Stepwise mutation of an antibody Fv against a HicB family protein

The target was a HicB family protein from the Parcubacteria group, or possibly one domain of it. HicB proteins are best known as the antitoxin halves of bacterial and archaeal toxin-antitoxin pairs. The binder was an antibody Fv, a paired VH and VL. Both the structures and the outcomes described here were computed by a model, not measured, so they are likely but unverified.

Target sequence: MNQGITGRILEYVAVFEQEHDGGFSVVIPALPGCISEGDTFEEAQENIQEAAELYLSVMKERRNLIPKQSRFVVAAVGVKV

Starting Fv: VH: QVQLVQSGAEVKKPGSSVKVSCKASGGTSKLRRISWVRQAPGQGLEWMGSILTGLGITNYAQKFQGRVTITADESTSTAYMELSSLRSEDTAVYYCARMLNFALDHWGQGTLVTVSS VL: DIQMTQSPSSVSASVGDRVTITCRASQGISKALNWYQQKPGKAPKLLIYAASKLQSGVPSRFSGSGSGTDFTLTISSLQPEDFATYYCQQPFNPITFGQGTKVEIK

A model of the two together, with the target as the first chain:
Amino acid sequence: MNQGITGRILEYVAVFEQEHDGGFSVVIPALPGCISEGDTFEEAQENIQEAAELYLSVMKERRNLIPKQSRFVVAAVGVKV
Amino acid sequence: QVQLVQSGAEVKKPGSSVKVSCKASGGTSKLRRISWVRQAPGQGLEWMGSILTGLGITNYAQKFQGRVTITADESTSTAYMELSSLRSEDTAVYYCARMLNFALDHWGQGTLVTVSS
Amino acid sequence: DIQMTQSPSSVSASVGDRVTITCRASQGISKALNWYQQKPGKAPKLLIYAASKLQSGVPSRFSGSGSGTDFTLTISSLQPEDFATYYCQQPFNPITFGQGTKVEIK
Repeated sequence: MNQGITGRILEYVAVFEQEHDGGFSVVIPALPGCISEGDTFEEAQENIQEAAELYLSVMKERRNLIPKQSRFVVAAVGVKV
Repeated sequence: QVQLVQSGAEVKKPGSSVKVSCKASGGTSKLRRISWVRQAPGQGLEWMGSILTGLGITNYAQKFQGRVTITADESTSTAYMELSSLRSEDTAVYYCARMLNFALDHWGQGTLVTVSS
Repeated sequence: DIQMTQSPSSVSASVGDRVTITCRASQGISKALNWYQQKPGKAPKLLIYAASKLQSGVPSRFSGSGSGTDFTLTISSLQPEDFATYYCQQPFNPITFGQGTKVEIK
């Protein structure tokens, strides 16, 4: 049946890095070790979601605290070379 | 596509150290999370430790804590495992393997380390 | 630490047989269970991840099932190239493997 009936939705920051020869790698910093990749951005996005869902399902089964997404600021820093 | 190529076999004396390298090749430098797993002759697989290369975070099996050091060089796409104070029971094939989606999806060919007196 | 216990330790079977290997975790791991095949003299190869998802390039005769503590790897019709040792593994720190199951072709 439909997968959308289970659980509440949590949001985590995912950091994507595009590869020189194509594809993407992706990590969720708030979930240590939660890492995936894909040949396209959309594939990487789907894969990291599945990895994160697996990660959290294990934490819930063990009754561990689910990590909170910390607040972030993304800013440019100029450096002289 | 991704290949992990390890350094060659080594013969070591008890009390010495060994450092095994694991280089990602094939056009992508995706180490990300590398685990080291060893297998003594006729035995099963034993996890030694892992590194999350971007953040440099390491985790070691308690059995090896204090004797193993895992590092990575992102610029060369190479991970390293160094095991010190070698004993005969450290004779094994040492594998590096990449972890994605919580699975070890690519493995190096293995490096035989023989420790003999 | 989570201990992974496989059974049986070995099995001898004929080509075409259905082979089932079980793996039990000492604590619940949801679907975080992987299966590897290792042929003599070779590195392990990932077969199944997340308990039931087939790795790319793995023949469809391999399947996995289970959740929580009890997991099963099934080879629906054993082939000569399936002679190997099979390991289950849970991927959370500290990573642990089952002791292995050797499948021998009669």

Binder residues carry the prefix H: or L: for their chain, and residues without a prefix belong to the target. Numbering runs sequentially along each chain, not by an antibody scheme.

The modelled site joined two kinds of surface. One was a strand region rich in acid, with E17, E19 and E37 on strands, D21 and D39 in nearby loops, and the nonpolar I35 among them. The other was a helical face with E50, A51, L54, Y55, S57, V58, E61 and R62. In the starting design the heavy chain covered the strands and reached the helix through H:F102, which sat against G33, C34, A51 and Y55. The light chain lay along the helix.

The first step was the mutation L:G28→Y in CDR-L1. The glycine made only slight contact with E61 and R62 at the end of the helix. The change is predicted to be deleterious, and the starting design remained the running best. The model did not place the tyrosine with confidence, so no new contacts can be described. A bulky aromatic ring may simply have been hard to fit where glycine had no side chain.

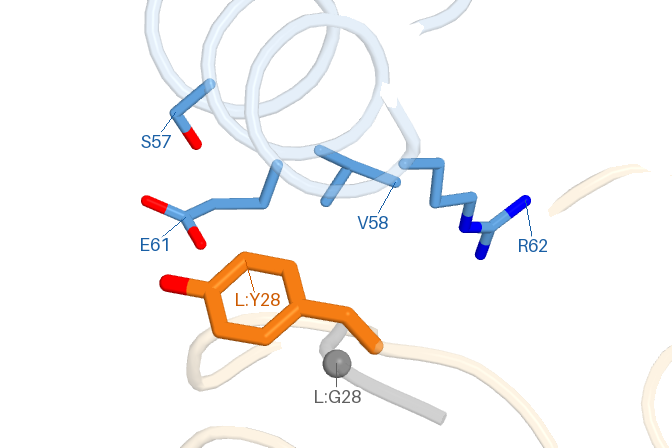
Close-up of L:G28→Y with target residues S57, V58, E61 and R62; the old side chain is gray, the new one orange and the target blue. Each close-up shows one of several predicted models, with close polar atoms joined by dashes; a bond that most other predictions lack is treated as absent in the text.

The second step combined H:N101→W in CDR-H3 with L:G28→Y. H:N101 shared a backbone-to-backbone hydrogen bond with I35 and also hydrogen-bonded S36, while L:G28 was again at the margin of E61 and R62. Together the mutations are predicted to be deleterious, and neither was kept. Neither new side chain was confidently placed. Tryptophan cannot replace all the polar bonding of asparagine, which may have contributed, but the pair does not separate the two effects.

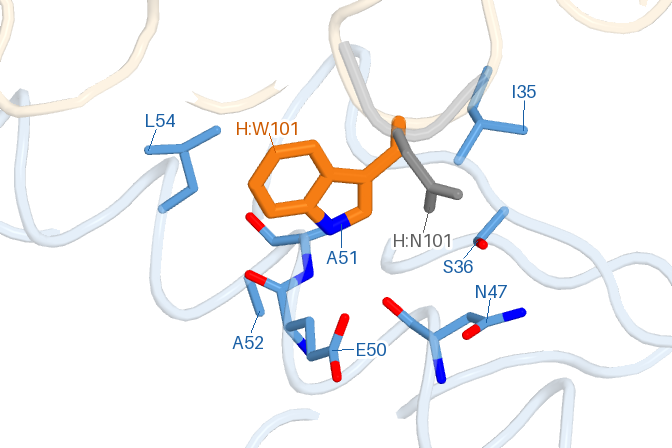
Close-up of H:N101→W, with the variant laid onto the earlier design's pose, and target residues I35, S36, N47, E50, A51, A52 and L54.

The third step was H:R33→M in CDR-H1. The arginine lay close to G33 and I35 but made little of either, and it had no acidic partner. The mutation is predicted to be strongly beneficial, and H:M33 was carried forward. Methionine touched the same two residues just as lightly. Elsewhere H:K30 gained contact with E17, and H:L52 lost some of its contact with I35. An uncharged side chain probably suits the surroundings of I35 better than an unpaired charge, though the contacts alone do not account for so large an effect.

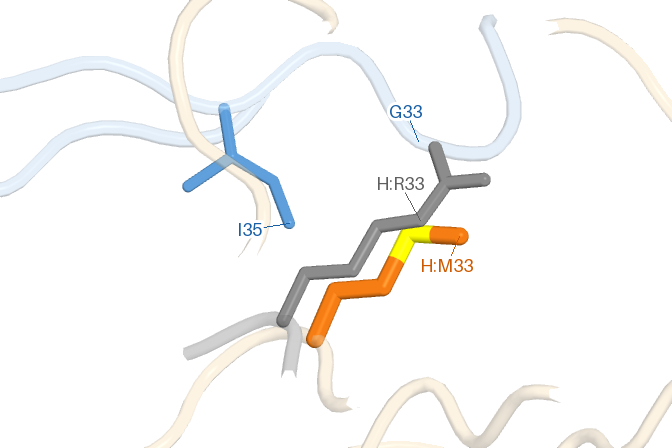
Close-up of H:R33→M with target residues G33 and I35.

In the fourth step, L:A32→L enlarged a small CDR-L1 side chain that rested on L54 of the helix. This is predicted to be strongly deleterious, so alanine stayed. The leucine kept L54 and added V58, and L:F92 gained M59, but L:I2 lost its contact with R62. More nonpolar contact therefore did not help; the larger side chain may have disturbed how the light chain sat on the helix.

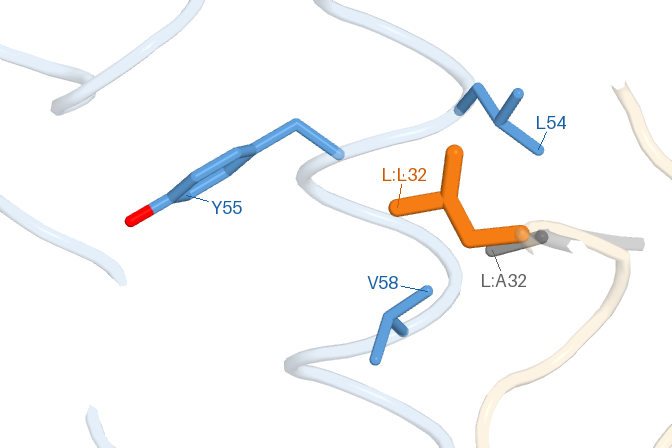
Close-up of L:A32→L with target residues L54, Y55 and V58.

The fifth step paired H:R98→H in CDR-H3 with L:F92→I in CDR-L3. H:R98 formed a salt bridge with E37, and L:F92 lay against Y55 and V58. The combination is predicted to be deleterious and was dropped. H:H98 kept only a hydrogen bond to E37, and L:I92 kept V58 but lost Y55. A weaker charge pairing and a lost aromatic contact are both plausible causes, and this step cannot divide the blame.

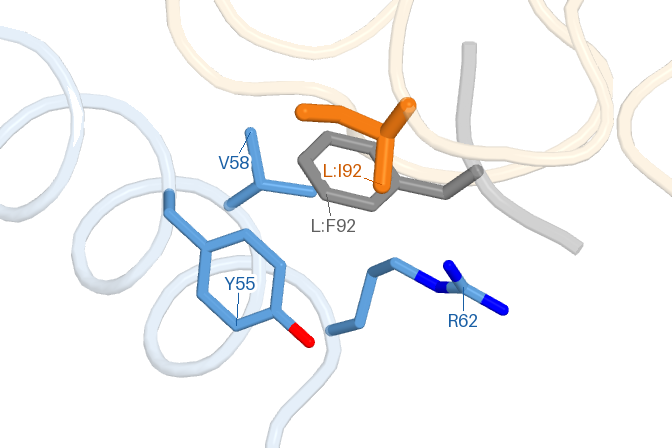
Close-up of L:F92→I with target residues Y55, V58 and R62.

The sixth step was H:F102→Q in CDR-H3. The phenylalanine filled a largely nonpolar patch formed by G33, C34, A51, L54 and Y55, where strand-side loop and helix meet. Its replacement is predicted to be strongly deleterious, and the running best did not change. The glutamine had no confidently modelled position. A polar side chain probably cannot repay the loss of a large aromatic one in such a patch.

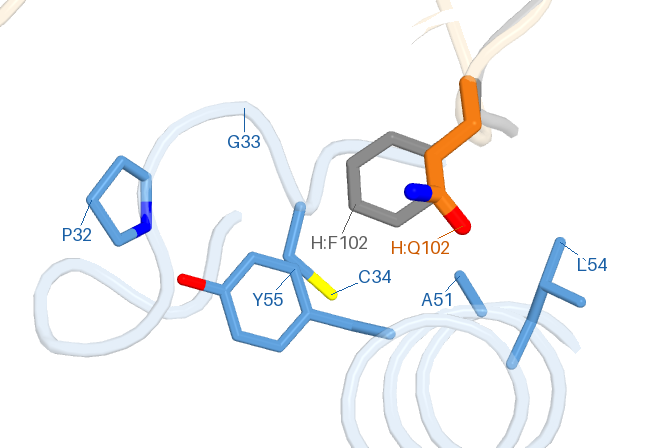
Close-up of H:F102→Q, with the variant laid onto the earlier design's pose, and target residues P32, G33, C34, A51, L54 and Y55.

In the seventh step, L:I29→K in CDR-L1 was joined by L:K53→Y in CDR-L2. L:I29 sat at the edge of V58 and E61, whereas L:K53 made a salt bridge with E50. The pair is predicted to be strongly deleterious, and both original residues were retained. Neither replacement was placed reliably. Tyrosine has no positive charge to offer E50, which may be part of the reason, but the contribution of L:K29 remains unknown.

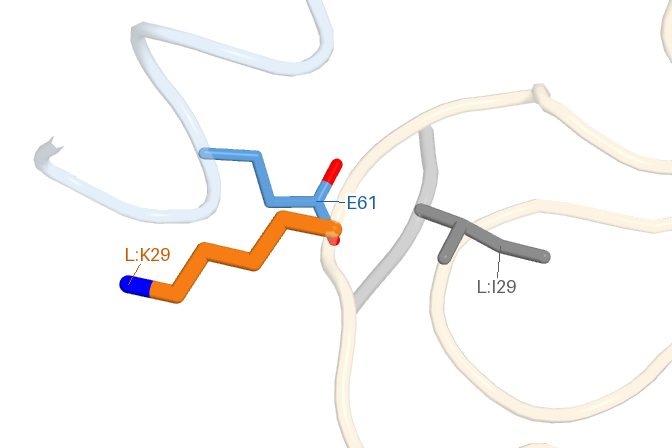
Close-up of L:I29→K, with the variant laid onto the earlier design's pose, and target residue E61.

The eighth step, L:A50→G, removed a methyl group in CDR-L2 that had only marginal contact with L54. It is predicted to be neutral, and the alanine was kept. The glycine made no lasting contact with the target, which fits a position that contributed little to begin with.

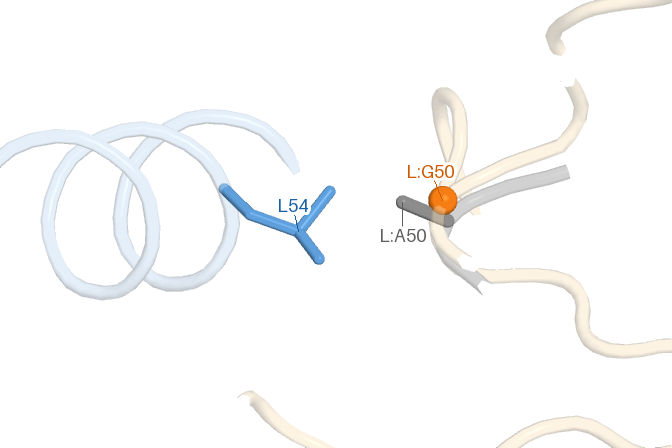
Close-up of L:A50→G with target residue L54.

The ninth step was H:K30→L in CDR-H1. In the running best the lysine lay against E17 and formed a salt bridge with it. The mutation is predicted to be beneficial, and H:L30 joined H:M33 in the running best. Leucine still rested against E17 but gave up the charge pairing. H:R32 also paired with E17 in the new design, so the lysine's charge may have been dispensable.

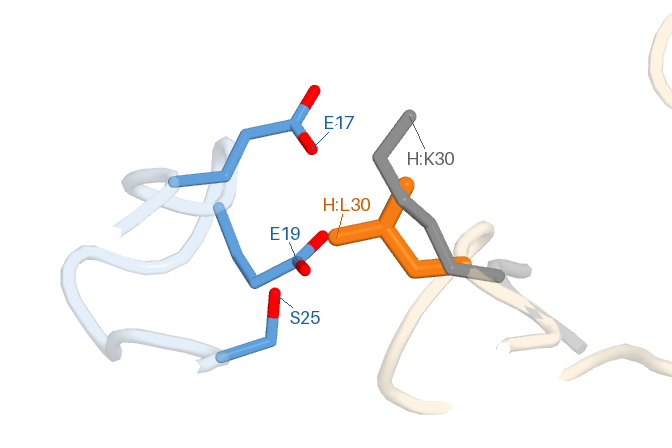
Close-up of H:K30→L with target residues E17, E19 and S25.

The tenth step made two CDR-H1 changes, H:L30→K and H:R32→K. H:L30 touched E17; H:R32 held a salt bridge with E17, a hydrogen bond to S25, and contacts with V27 and I35. The double mutation is predicted to be neutral and was not adopted. Both lysines paired with E17, while the contacts with S25 and V27 disappeared and L:Q27 gained a hydrogen bond to R62. Retained positive charge may have offset the losses, but the separate effects are hidden.

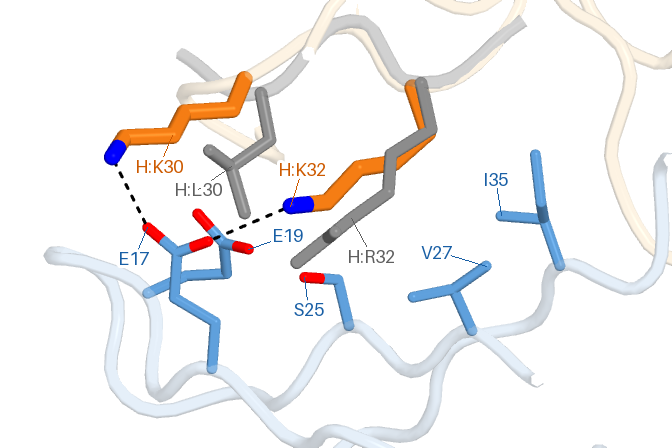
Close-up of H:R32→K and H:L30→K with target residues E17, E19, S25, V27 and I35.

The eleventh step combined H:T28→R with H:M33→I, both in CDR-H1. H:T28 scarcely reached E19, and H:M33 lay against I35. The outcome is predicted to be neutral, leaving the running best as it was. H:R28 formed salt bridges with D21 and D39, hydrogen-bonded the backbone of G38, and touched E19 and E37. H:I33 contacted G33 and I35. L:Q27 gained a hydrogen bond to R62, but H:R32 lost its bond to S25. Why so many new contacts brought no predicted gain is not clear from the model.

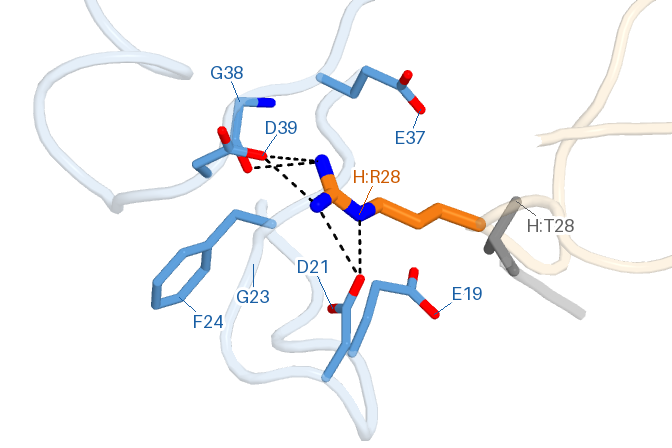
Close-up of H:T28→R with target residues E19, D21, G23, F24, E37, G38 and D39.

The twelfth step changed H:R32→V alone. The arginine still had its salt bridge with E17, its hydrogen bond to S25, and its contacts with V27 and I35. The mutation is predicted to be deleterious, so H:R32 remained. Valine kept only a faint contact with I35. H:L31 gained V27 and L:Q27 bonded to R62, yet these did not compensate. The likely reason is loss of the positive charge facing E17.

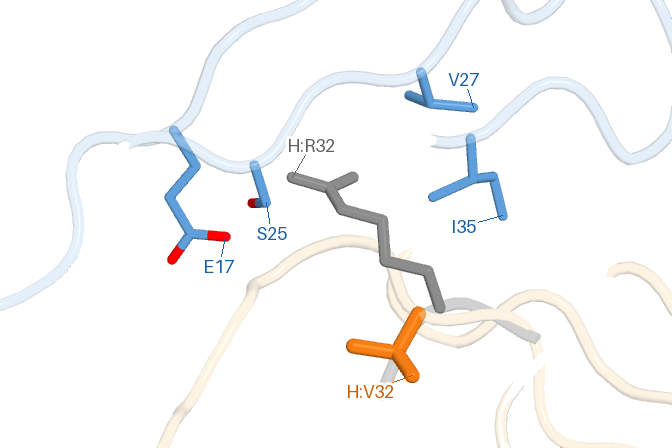
Close-up of H:R32→V with target residues E17, S25, V27 and I35.

The thirteenth step was H:M99→F in CDR-H3, where methionine only skimmed I35. It is predicted to be neutral, and the methionine stayed. Phenylalanine settled against G33 instead, apparently exchanging one modest nonpolar contact for another.

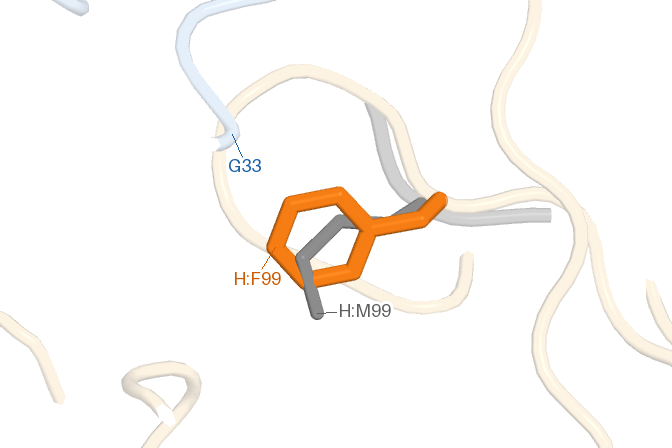
Close-up of H:M99→F with target residue G33.

The fourteenth step joined H:S29→R in CDR-H1 to H:L52→Q in CDR-H2. H:S29 had slight contact with E19, and H:L52 had slight contact with I35. Together they are predicted to be beneficial, and both entered the running best. H:R29 formed salt bridges with D21, E37 and D39 and lay against E19 and E37. H:Q52 hydrogen-bonded the backbone of G33 and rested on I35. A positive charge among acids is a plausible source of the gain, but the glutamine may have shared in it.

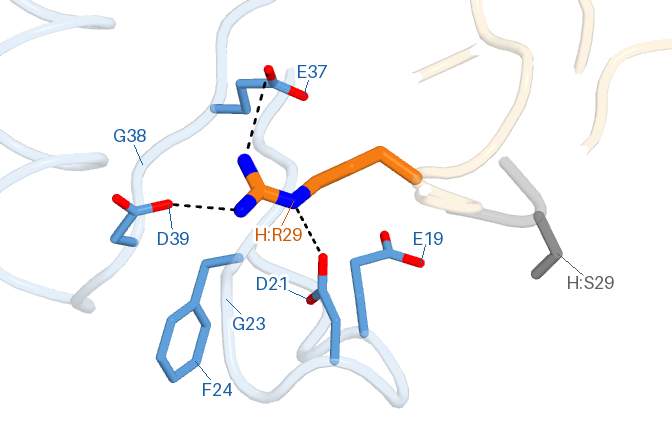
Close-up of H:S29→R, with the old binder laid onto the new pose, and target residues E19, D21, G23, F24, E37, G38 and D39.

The fifteenth step paired H:R29→S with L:S30→G in CDR-L1. H:R29 held the acidic contacts just described. L:S30 hydrogen-bonded S57, touched S57 and V58, and made a backbone hydrogen bond to E61. The combination is predicted to be deleterious, and neither mutation was kept. H:S29 fell back to slight contact with E19, and L:G30 retained only the backbone bond to E61. Lost charge pairing and lost side-chain contacts both fit the result, in unknown proportions.

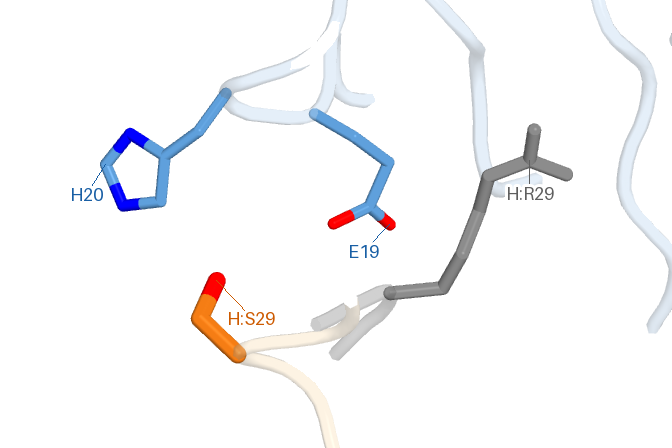
Close-up of H:R29→S, with the old binder laid onto the new pose, and target residues E19 and H20.

The sixteenth step changed two CDR-H3 residues, H:R98→L and H:L100→F. H:R98 paired with E37, and H:L100 lay against I35, S36 and E37. The pair is predicted to be deleterious, and the running best stood. H:L98 had no lasting contact with the target, while H:F100 touched the same three residues as before. The missing salt bridge is the more visible loss, though a cost from the larger ring cannot be excluded.

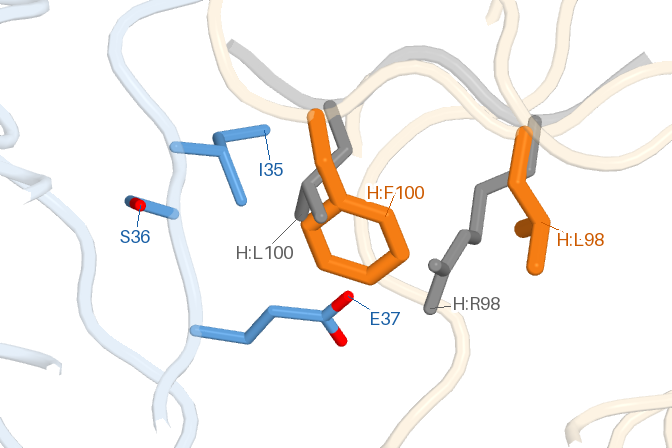
Close-up of H:R98→L and H:L100→F with target residues I35, S36 and E37.

The overall best was therefore the design from the fourteenth step, carrying H:S29→R, H:K30→L, H:R33→M and H:L52→Q. Relative to the start, the set is predicted to be strongly beneficial, and its interface was modelled with confidence.

Final Fv: VH: QVQLVQSGAEVKKPGSSVKVSCKASGGTRLLRMISWVRQAPGQGLEWMGSIQTGLGITNYAQKFQGRVTITADESTSTAYMELSSLRSEDTAVYYCARMLNFALDHWGQGTLVTVSS VL: DIQMTQSPSSVSASVGDRVTITCRASQGISKALNWYQQKPGKAPKLLIYAASKLQSGVPSRFSGSGSGTDFTLTISSLQPEDFATYYCQQPFNPITFGQGTKVEIK

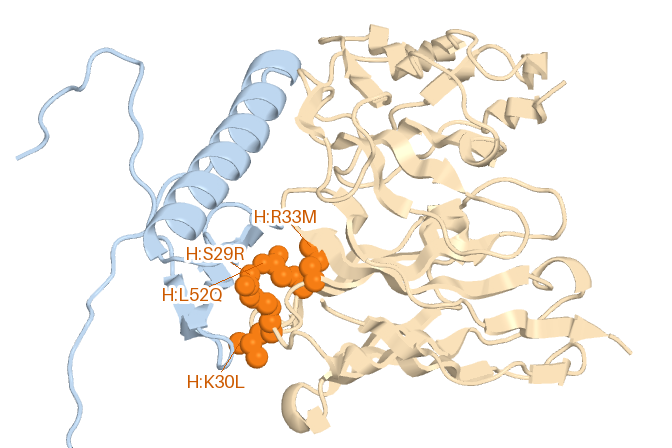
The whole final complex, with the target pale blue, the binder pale orange, and side chains that differ from the start shown as orange spheres.

Taken together, the predictions favor a binder that meets this target's acidic strands with well-placed positive charge and its nonpolar patch with an aromatic ring. H:32 should be basic, facing E17: valine was unfavorable, while lysine was tolerated alongside H:K30. Arginine at H:98, facing E37, and at H:29, near D21, E37 and D39, is also favored, though every change at those positions came with another. Added charge is no guarantee, since arginine at H:28 came with no net gain when paired with H:M33→I.

Beside I35, methionine at H:33 is clearly favored over arginine, and leucine at H:30 over lysine, although lysine's return together with H:R32→K was neutral. Glutamine at H:52 is a reasonable but unisolated choice. H:102 needs its large aromatic side chain against G33, C34, A51, L54 and Y55, and a polar replacement is best avoided.

Along the helix, the predictions favor small residues at L:28 and L:32. Keeping L:K53 opposite E50, L:S30 near S57, L:F92 against Y55 and V58, and H:N101 beside I35 and S36 is prudent, but none of these was tested alone. L:50 and H:99 appear tolerant of the single changes tried, and so offer little leverage.